# Reading a minibinder's interface with ferric uptake regulation protein

The binder covers a mostly helical surface near the N-terminus of bacterial ferric uptake regulation protein, where nonpolar side chains lie among lysines, an arginine and neighboring loops. It is a 73-residue minibinder that meets this surface mainly with its strands and a helix.

Target sequence: MDRLAIMLDKLKARQCRITPQRMAILKELASSTAHPTVETVYEKVKANFPTTSRATVYKTINLLKELNEILELGFADSGNRYDGNKPYPHPHLICTQCKKIIDPDLQSLTDMTRELTEETGFKIINHRLDFFGICPECQRAI

Starting binder: WDDDFDEIFIRLDDDEYRLIRRVRRNGEVGFLLIYREDGREGYLYLTAEEVRLFLEAIFEGDPDPEVEIRRRR

Predicted structure:
Amino acid sequence: MDRLAIMLDKLKARQCRITPQRMAILKELASSTAHPTVETVYEKVKANFPTTSRATVYKTINLLKELNEILELGFADSGNRYDGNKPYPHPHLICTQCKKIIDPDLQSLTDMTRELTEETGFKIINHRLDFFGICPECQRAI
Amino acid sequence: WDDDFDEIFIRLDDDEYRLIRRVRRNGEVGFLLIYREDGREGYLYLTAEEVRLFLEAIFEGDPDPEVEIRRRR
């Protein structure tokens, strides 16, 4: 399913105006796998839309958060990162040197979630699973 | 790319949008959306599907948009 189409449908259902600037912000958030910050999104959009404000980017992200169409990744020593490409709970692998984030394919997570539900009866609605390490590129630079 | 292209003007409320159809070297058809705000122009490259999504979003609240197509002679 097209992430941009879903975001647009939900924003239209909230009667949010879709301007070209907001379209550019949504397109960047829907397609990026780099887990951008607000500043990264703002700089990319502003390059082609000089009147874009950081406030517009924040407002668009906050709307997507209310709609559960973007994942906010908070880290203790850095600003928030965002994932509009996979807006559901999933594992992250973070390089502590270059701060790159990747989405590992961790098959055992489904089994862990099922096991927890069977043992406790909880309906699991969210999780956070982060791994911190050193990426291959940073290892080679040592 | 192809020098032959269409330009589409759309007026919706007080907003004007321009879409220029472009053909990339690999044969892909795309569009350049141009929008003017506060004396400054912004640009966004869109696929044909993204243009459809954008137009559907802006037309949903306005049943009578003004559309003009200008063709290269």

All structures and outcomes here are computed, so any statement about binding is a prediction from a modeled interface, not a measurement. Each variant is compared with the parent sequence, the best design up to that point. Mutations are always in the binder, and target residues are marked as such.

## 1. G61V

Gly61, in the helix, has no steady contact with the target. What does valine do here?

Result: The model finds this variant more likely to bind, and it becomes the parent sequence. Val61 lies against target Lys12, Gln15 and Cys16, probably filling space that glycine leaves empty. Among other shifts, the salt bridge to target Arg17 passes from binder Asp15 to Asp13.

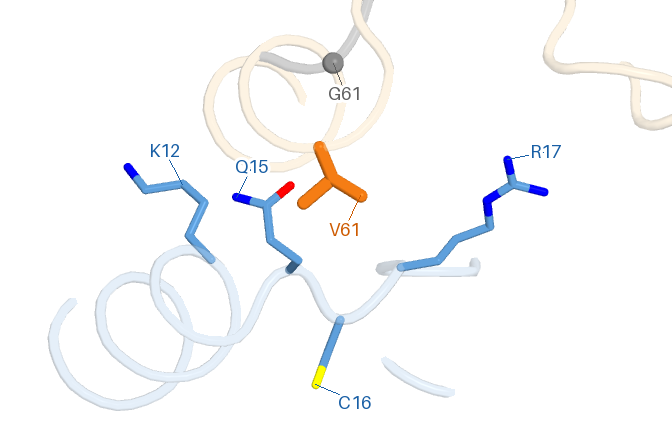
G61V beside target Lys12, Gln15, Cys16 and Arg17, with the old side chain gray, the new one orange and target residues blue. Each close-up shows one of several predicted models, with close polar atoms joined by dashes; the description keeps to bonds found in a majority of the models.

## 2. E37N and E60L

Strand residue Glu37 hydrogen-bonds to target Gln21 and Thr51, while helix residue Glu60 rests on target Lys12. What if they become asparagine and leucine?

Result: Binding is predicted to be far less likely, and no reliable complex emerges. Lost reach at 37 or lost charge at 60 could be responsible.

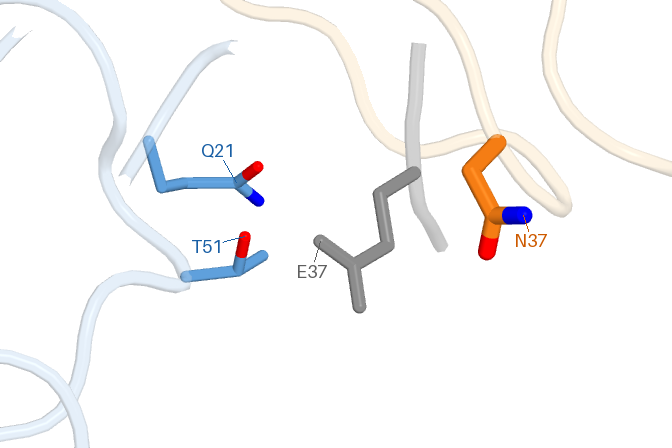
E37N with target Gln21 and Thr51.

## 3. R40K and E50I

Strand residue Arg40 lies on target Pro50. Helix residue Glu50 touches target Leu4 and forms a salt bridge with target Lys27. How do lysine and isoleucine compare?

Result: The variant is far less likely to bind, by the model, which cannot place it with confidence. Isoleucine cannot form the salt bridge, a plausible cause, though R40K may contribute.

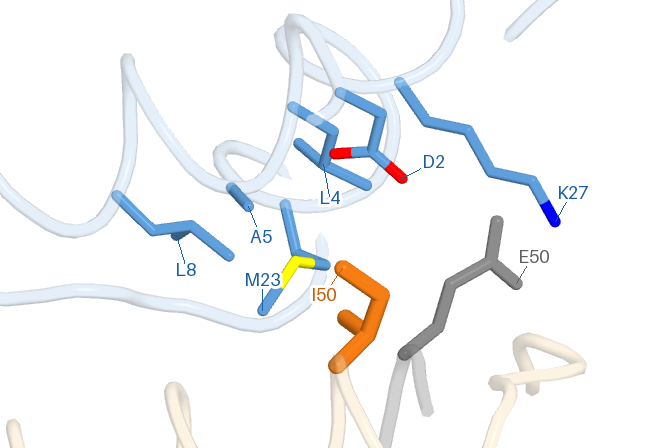
E50I among target Leu4, Met23, Lys27 and nearby residues.

## 4. D62E

Loop residue Asp62 forms a salt bridge with target Arg17. Does one extra methylene matter?

Result: Predicted binding becomes more likely, and D62E joins G61V in the parent sequence. Glu62 makes the same salt bridge, so the contacts alone do not explain the gain. The longer side chain may reach the arginine more comfortably.

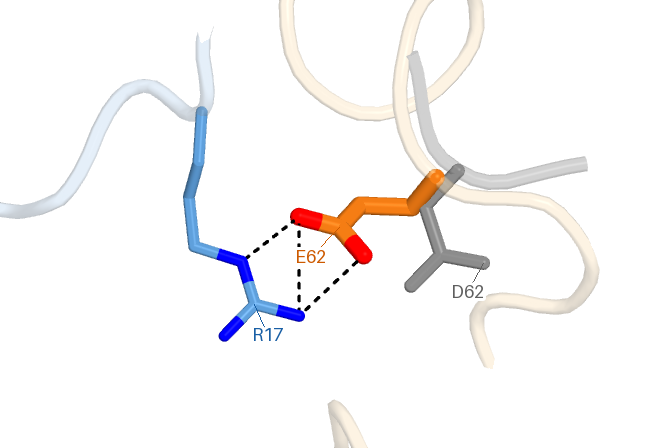
D62E next to target Arg17.

## 5. L33Q and L44I

On the strands, Leu33 covers target Pro20, and Leu44 sits against target Met23, Ala24 and Phe49. What follows from glutamine at 33 and isoleucine at 44?

Result: The model rates the pair much less likely to bind. Ile44 keeps all three partners, but Gln33 loses steady contact, and binder Phe54 now touches the proline. Losing leucine's nonpolar cover is a likely cost, although neither mutation is tested alone.

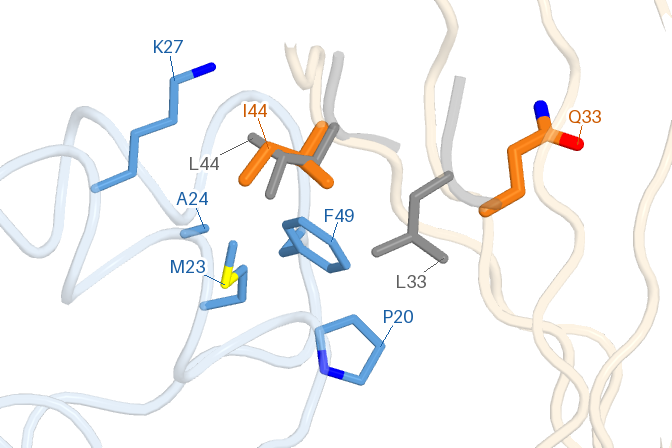
L33Q and L44I with target Pro20, Met23, Ala24, Lys27 and Phe49.

## 6. E37N and L44I

Glu37 bonds to target Gln21 and Thr51, and Leu44 contacts target Met23, Ala24 and Phe49. How do asparagine and isoleucine fare together?

Result: This combination is less likely to bind, by the model. Asn37 makes no lasting contact, perhaps because it is too short, and Ile44 loses target Met23. Either change could account for the drop.

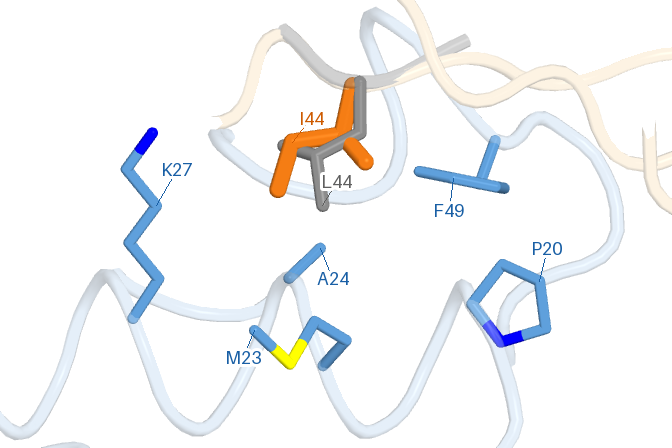
L44I beside target Pro20, Met23, Ala24, Lys27 and Phe49.

## 7. E50Y

Glu50 lies against target Leu4 and pairs with target Lys27. What happens with an aromatic ring in its place?

Result: The predicted chance of binding falls sharply, with no dependable binding arrangement. Tyrosine, like isoleucine, offers the lysine no negative charge, which may be the shared problem.

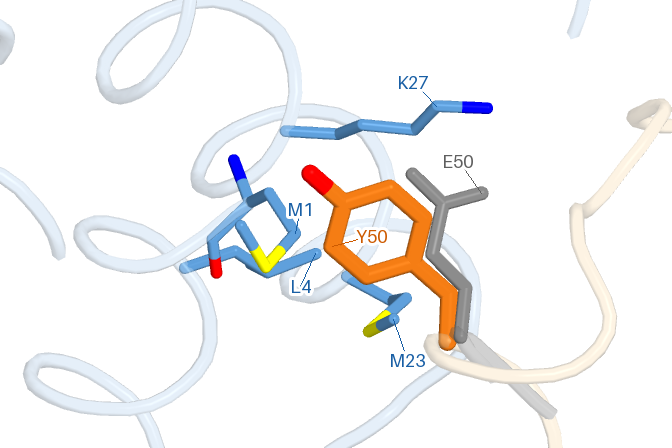
E50Y overlaid on the parent's pose, with target Met1, Leu4, Met23 and Lys27.

## 8. R40L and V61A

Arg40 rests on target Pro50 and Thr51, and Val61 on target Lys12, Gln15 and Cys16. What do leucine and alanine change?

Result: By the model, binding is far less likely. Leu40 retains both contacts, whereas Ala61 has no steady partner and binder Glu62 loses its bridge to target Arg17. This fits a need for bulk at 61, as G61V suggests, without ruling out a cost from R40L.

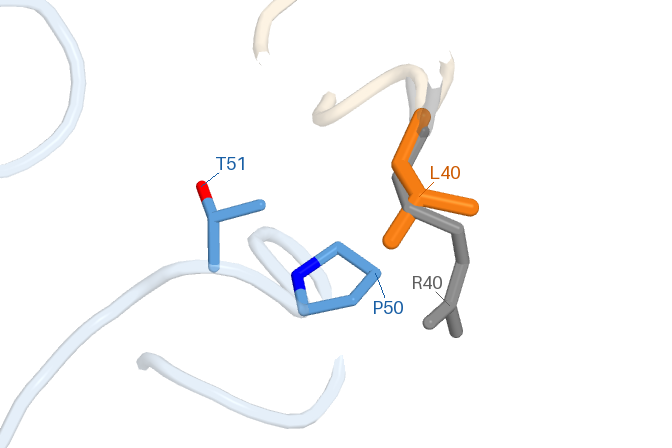
R40L against target Pro50 and Thr51.

## 9. E60H

Glu60 leans on target Lys12. How does histidine behave in this spot?

Result: The variant is predicted to be less likely to bind. His60 still touches the lysine and adds a hydrogen bond to target Gln15, but binder Glu62 no longer pairs with target Arg17. The new bond apparently cannot make up for weaker charge pairing along this basic patch.

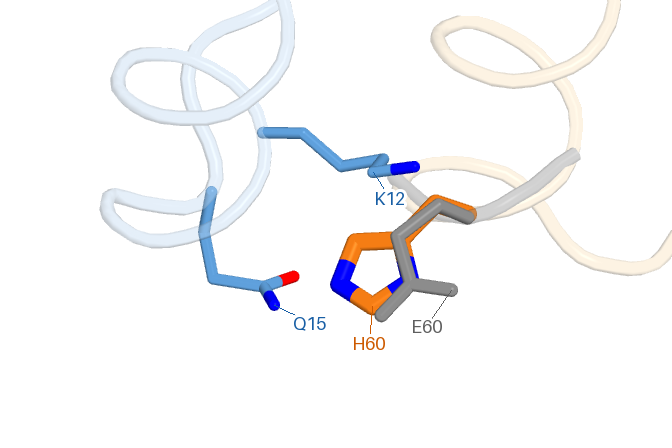
E60H with target Lys12 and Gln15.

## 10. L44H

Leu44 nestles against target Met23, Ala24 and Phe49. What is the effect of histidine here?

Result: Binding becomes much less likely in the model, and no trustworthy complex forms. A polar ring probably suits this nonpolar patch poorly.

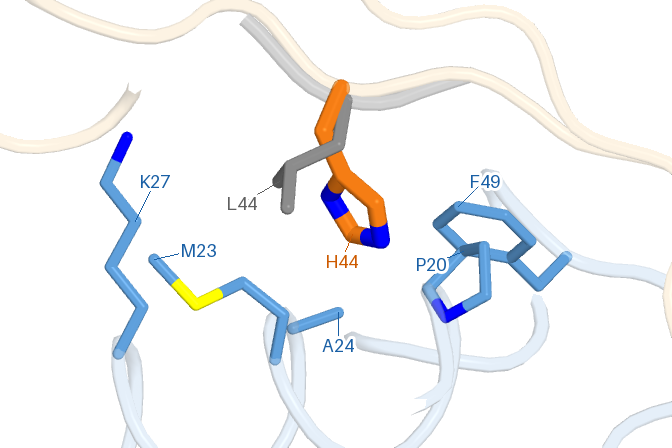
L44H overlaid on the parent's pose, with target Pro20, Met23, Ala24, Lys27 and Phe49.

## 11. Y35F and E37K

Strand residue Tyr35 contacts target Pro20, Gln21 and Phe49, while Glu37 bonds to target Gln21 and Thr51. What comes of removing the hydroxyl and reversing the charge?

Result: The model judges this variant less likely to bind. Phe35 preserves the ring's contacts, but Lys37 only grazes the target. Lysine cannot accept hydrogen bonds as glutamate does, making it the likelier cause, though the two mutations are not separated.

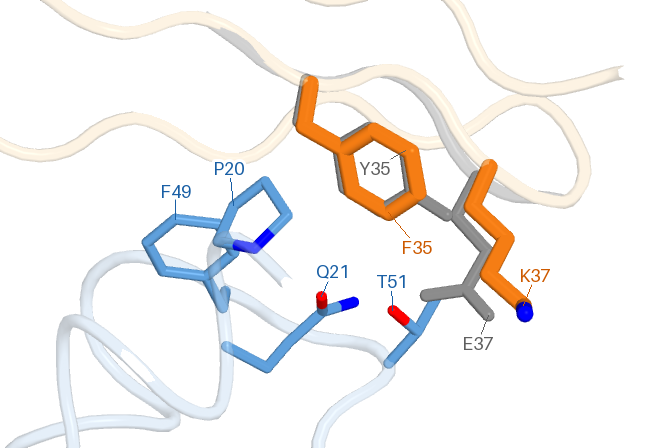
Y35F and E37K near target Pro20, Gln21, Phe49 and Thr51.

## 12. E50M

Glu50 touches target Leu4 and forms its salt bridge with target Lys27. How does flexible, uncharged methionine compare?

Result: It is far less likely to bind, by the model, and its placement is uncertain. Neutral side chains of quite different shapes have now all fared poorly here, pointing to charge as the missing feature.

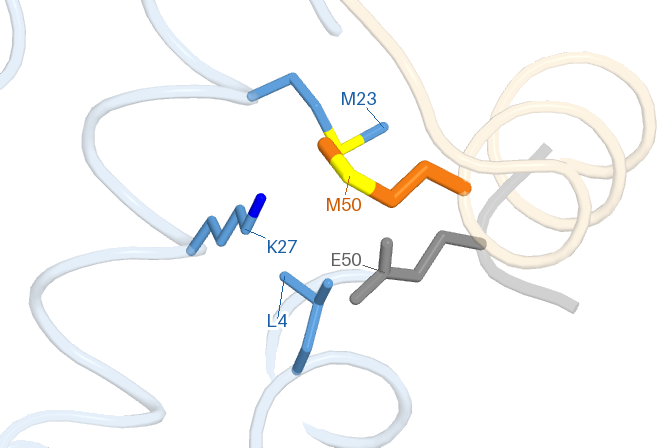
E50M with target Leu4, Met23 and Lys27.

## 13. F54E

Helix residue Phe54 presses against target Ile18 and Met23. What does glutamate do at this position?

Result: The modeled likelihood of binding drops steeply, and no convincing complex is found. The mutation probably both removes hydrophobic packing and puts a charge against nonpolar side chains.

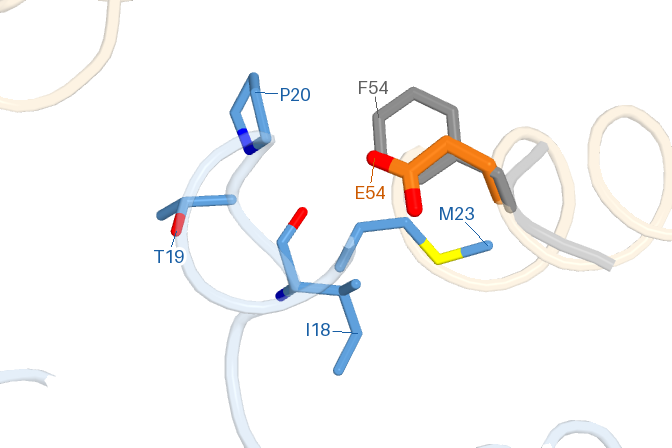
F54E overlaid on the parent's pose, with target Ile18, Thr19, Pro20 and Met23.

## 14. Y45D

Strand residue Tyr45 hydrogen-bonds to target Lys27 through its backbone. Does its side chain matter?

Result: With aspartate, the model makes binding less likely. The backbone bond survives, but neighboring binder Leu46 loses contact with target Met23. Aspartate favors strands less than tyrosine does and may unsettle the local structure.

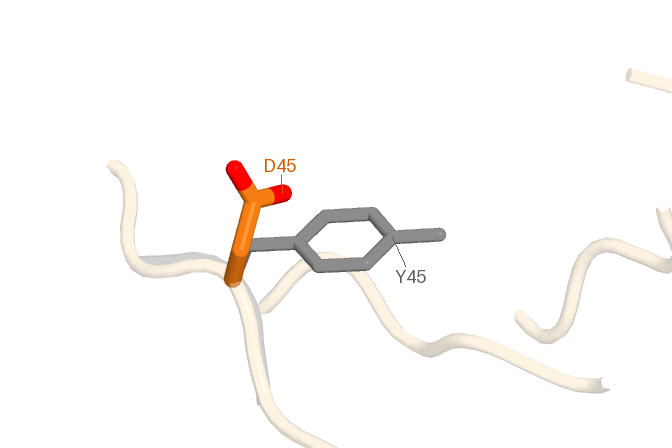
Y45D, with no target residue close enough to be drawn.

## 15. E56L

Helix residue Glu56 only brushes target Lys12. What happens when it becomes leucine?

Result: Predicted binding is less likely. Leu56 makes equally little contact, and binder Val61 loses target Cys16. The acid may attract the lysine even without close packing.

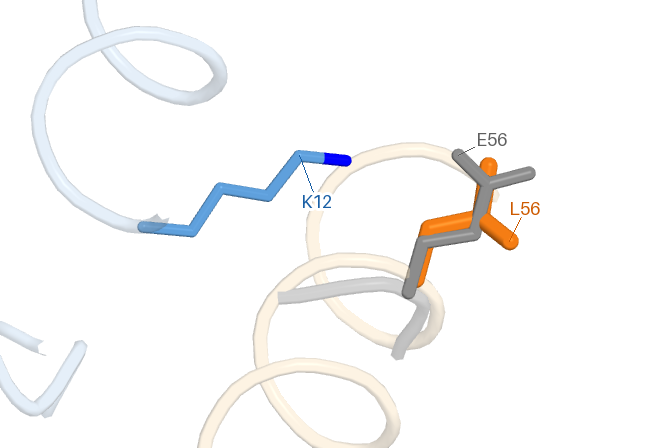
E56L near target Lys12.

## 16. I34E and E41L

On the strands, Ile34 has no steady target contact, and Glu41 just skims target Asn48 and Pro50. What do glutamate at 34 and leucine at 41 bring?

Result: This variant is more likely to bind, by the model, and both mutations enter the parent sequence. Glu34 stays clear of the target and Leu41 only grazes target Pro50. The contacts do not explain the gain, and neither mutation can be credited alone.

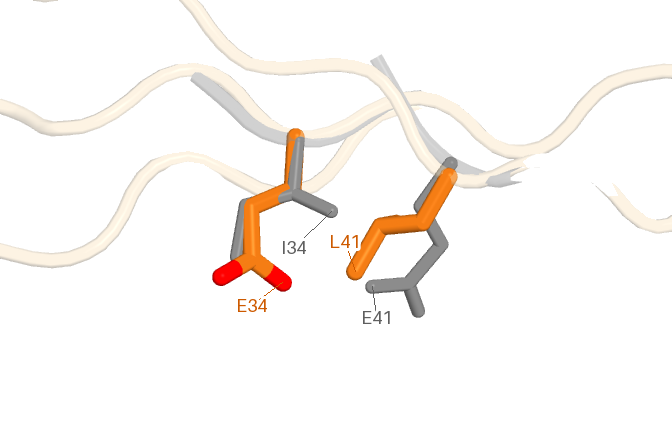
I34E and E41L, with no target residue close enough to be drawn.

## 17. L53F

Helix residue Leu53 fits against target Ala5 and Leu8. How does a larger hydrophobic side chain fare?

Result: The model finds binding far less likely. Phe53 keeps target Ala5 but trades target Leu8 for Asp2, and binder Glu49 comes close to that aspartate's like charge. The ring seems too bulky for leucine's place.

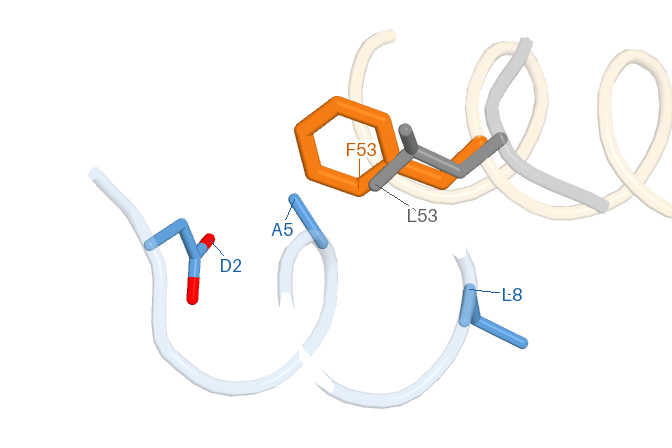
L53F with target Asp2, Ala5 and Leu8.

## 18. E49D and E50D

In the helix, Glu49 scarcely meets target Met1, while Glu50 touches target Leu4 and pairs with target Lys27. What if both acids are shortened?

Result: The variant is about as likely to bind, by the model, so the parent sequence stays. Asp49 has no steady contact. Asp50 keeps the salt bridge, and binder Leu53 takes over the contact with target Leu4, though binder Tyr45 loses its backbone bond. Charge appears to matter more than length at 50.

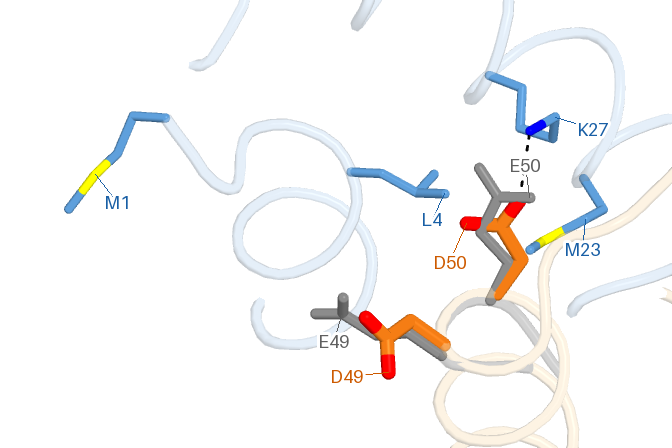
E49D and E50D with target Met1, Leu4, Met23 and Lys27.

## The best design

Variant 16 is the best overall, carrying I34E, E41L, G61V and D62E. It has a confidently modeled interface and is predicted to be far more likely to bind than the starting design.

Final binder: WDDDFDEIFIRLDDDEYRLIRRVRRNGEVGFLLEYREDGRLGYLYLTAEEVRLFLEAIFEVEPDPEVEIRRRR

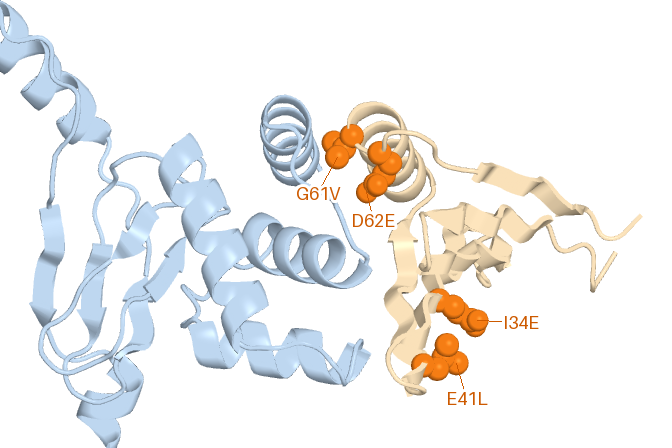
The whole final complex, with the target pale blue, the binder pale orange and side chains that differ from the start as orange spheres.

## What this target wants from a binder

The predictions favor well-fitted nonpolar side chains at the center: Leu44 on target Met23, Ala24 and Phe49, Phe54 on target Ile18 and Met23, and Leu53 on target Ala5 and Leu8. Val61 extends the packing to target Lys12, Gln15 and Cys16. Leu33 probably helps by covering target Pro20, alongside the ring of binder Tyr35.

Around this center, they favor acids facing the target's basic residues: glutamate or aspartate at 50 for target Lys27, glutamates at 56 and 60 near target Lys12, and glutamate at 62 for target Arg17. Glu37 also appears useful for its bonds to target Gln21 and Thr51, though it is only changed alongside other positions.

The model disfavors neutral residues at 50, histidine at 44 or 60, glutamate at 54, a bulky ring at 53, aspartate at 45 and very small side chains at 61.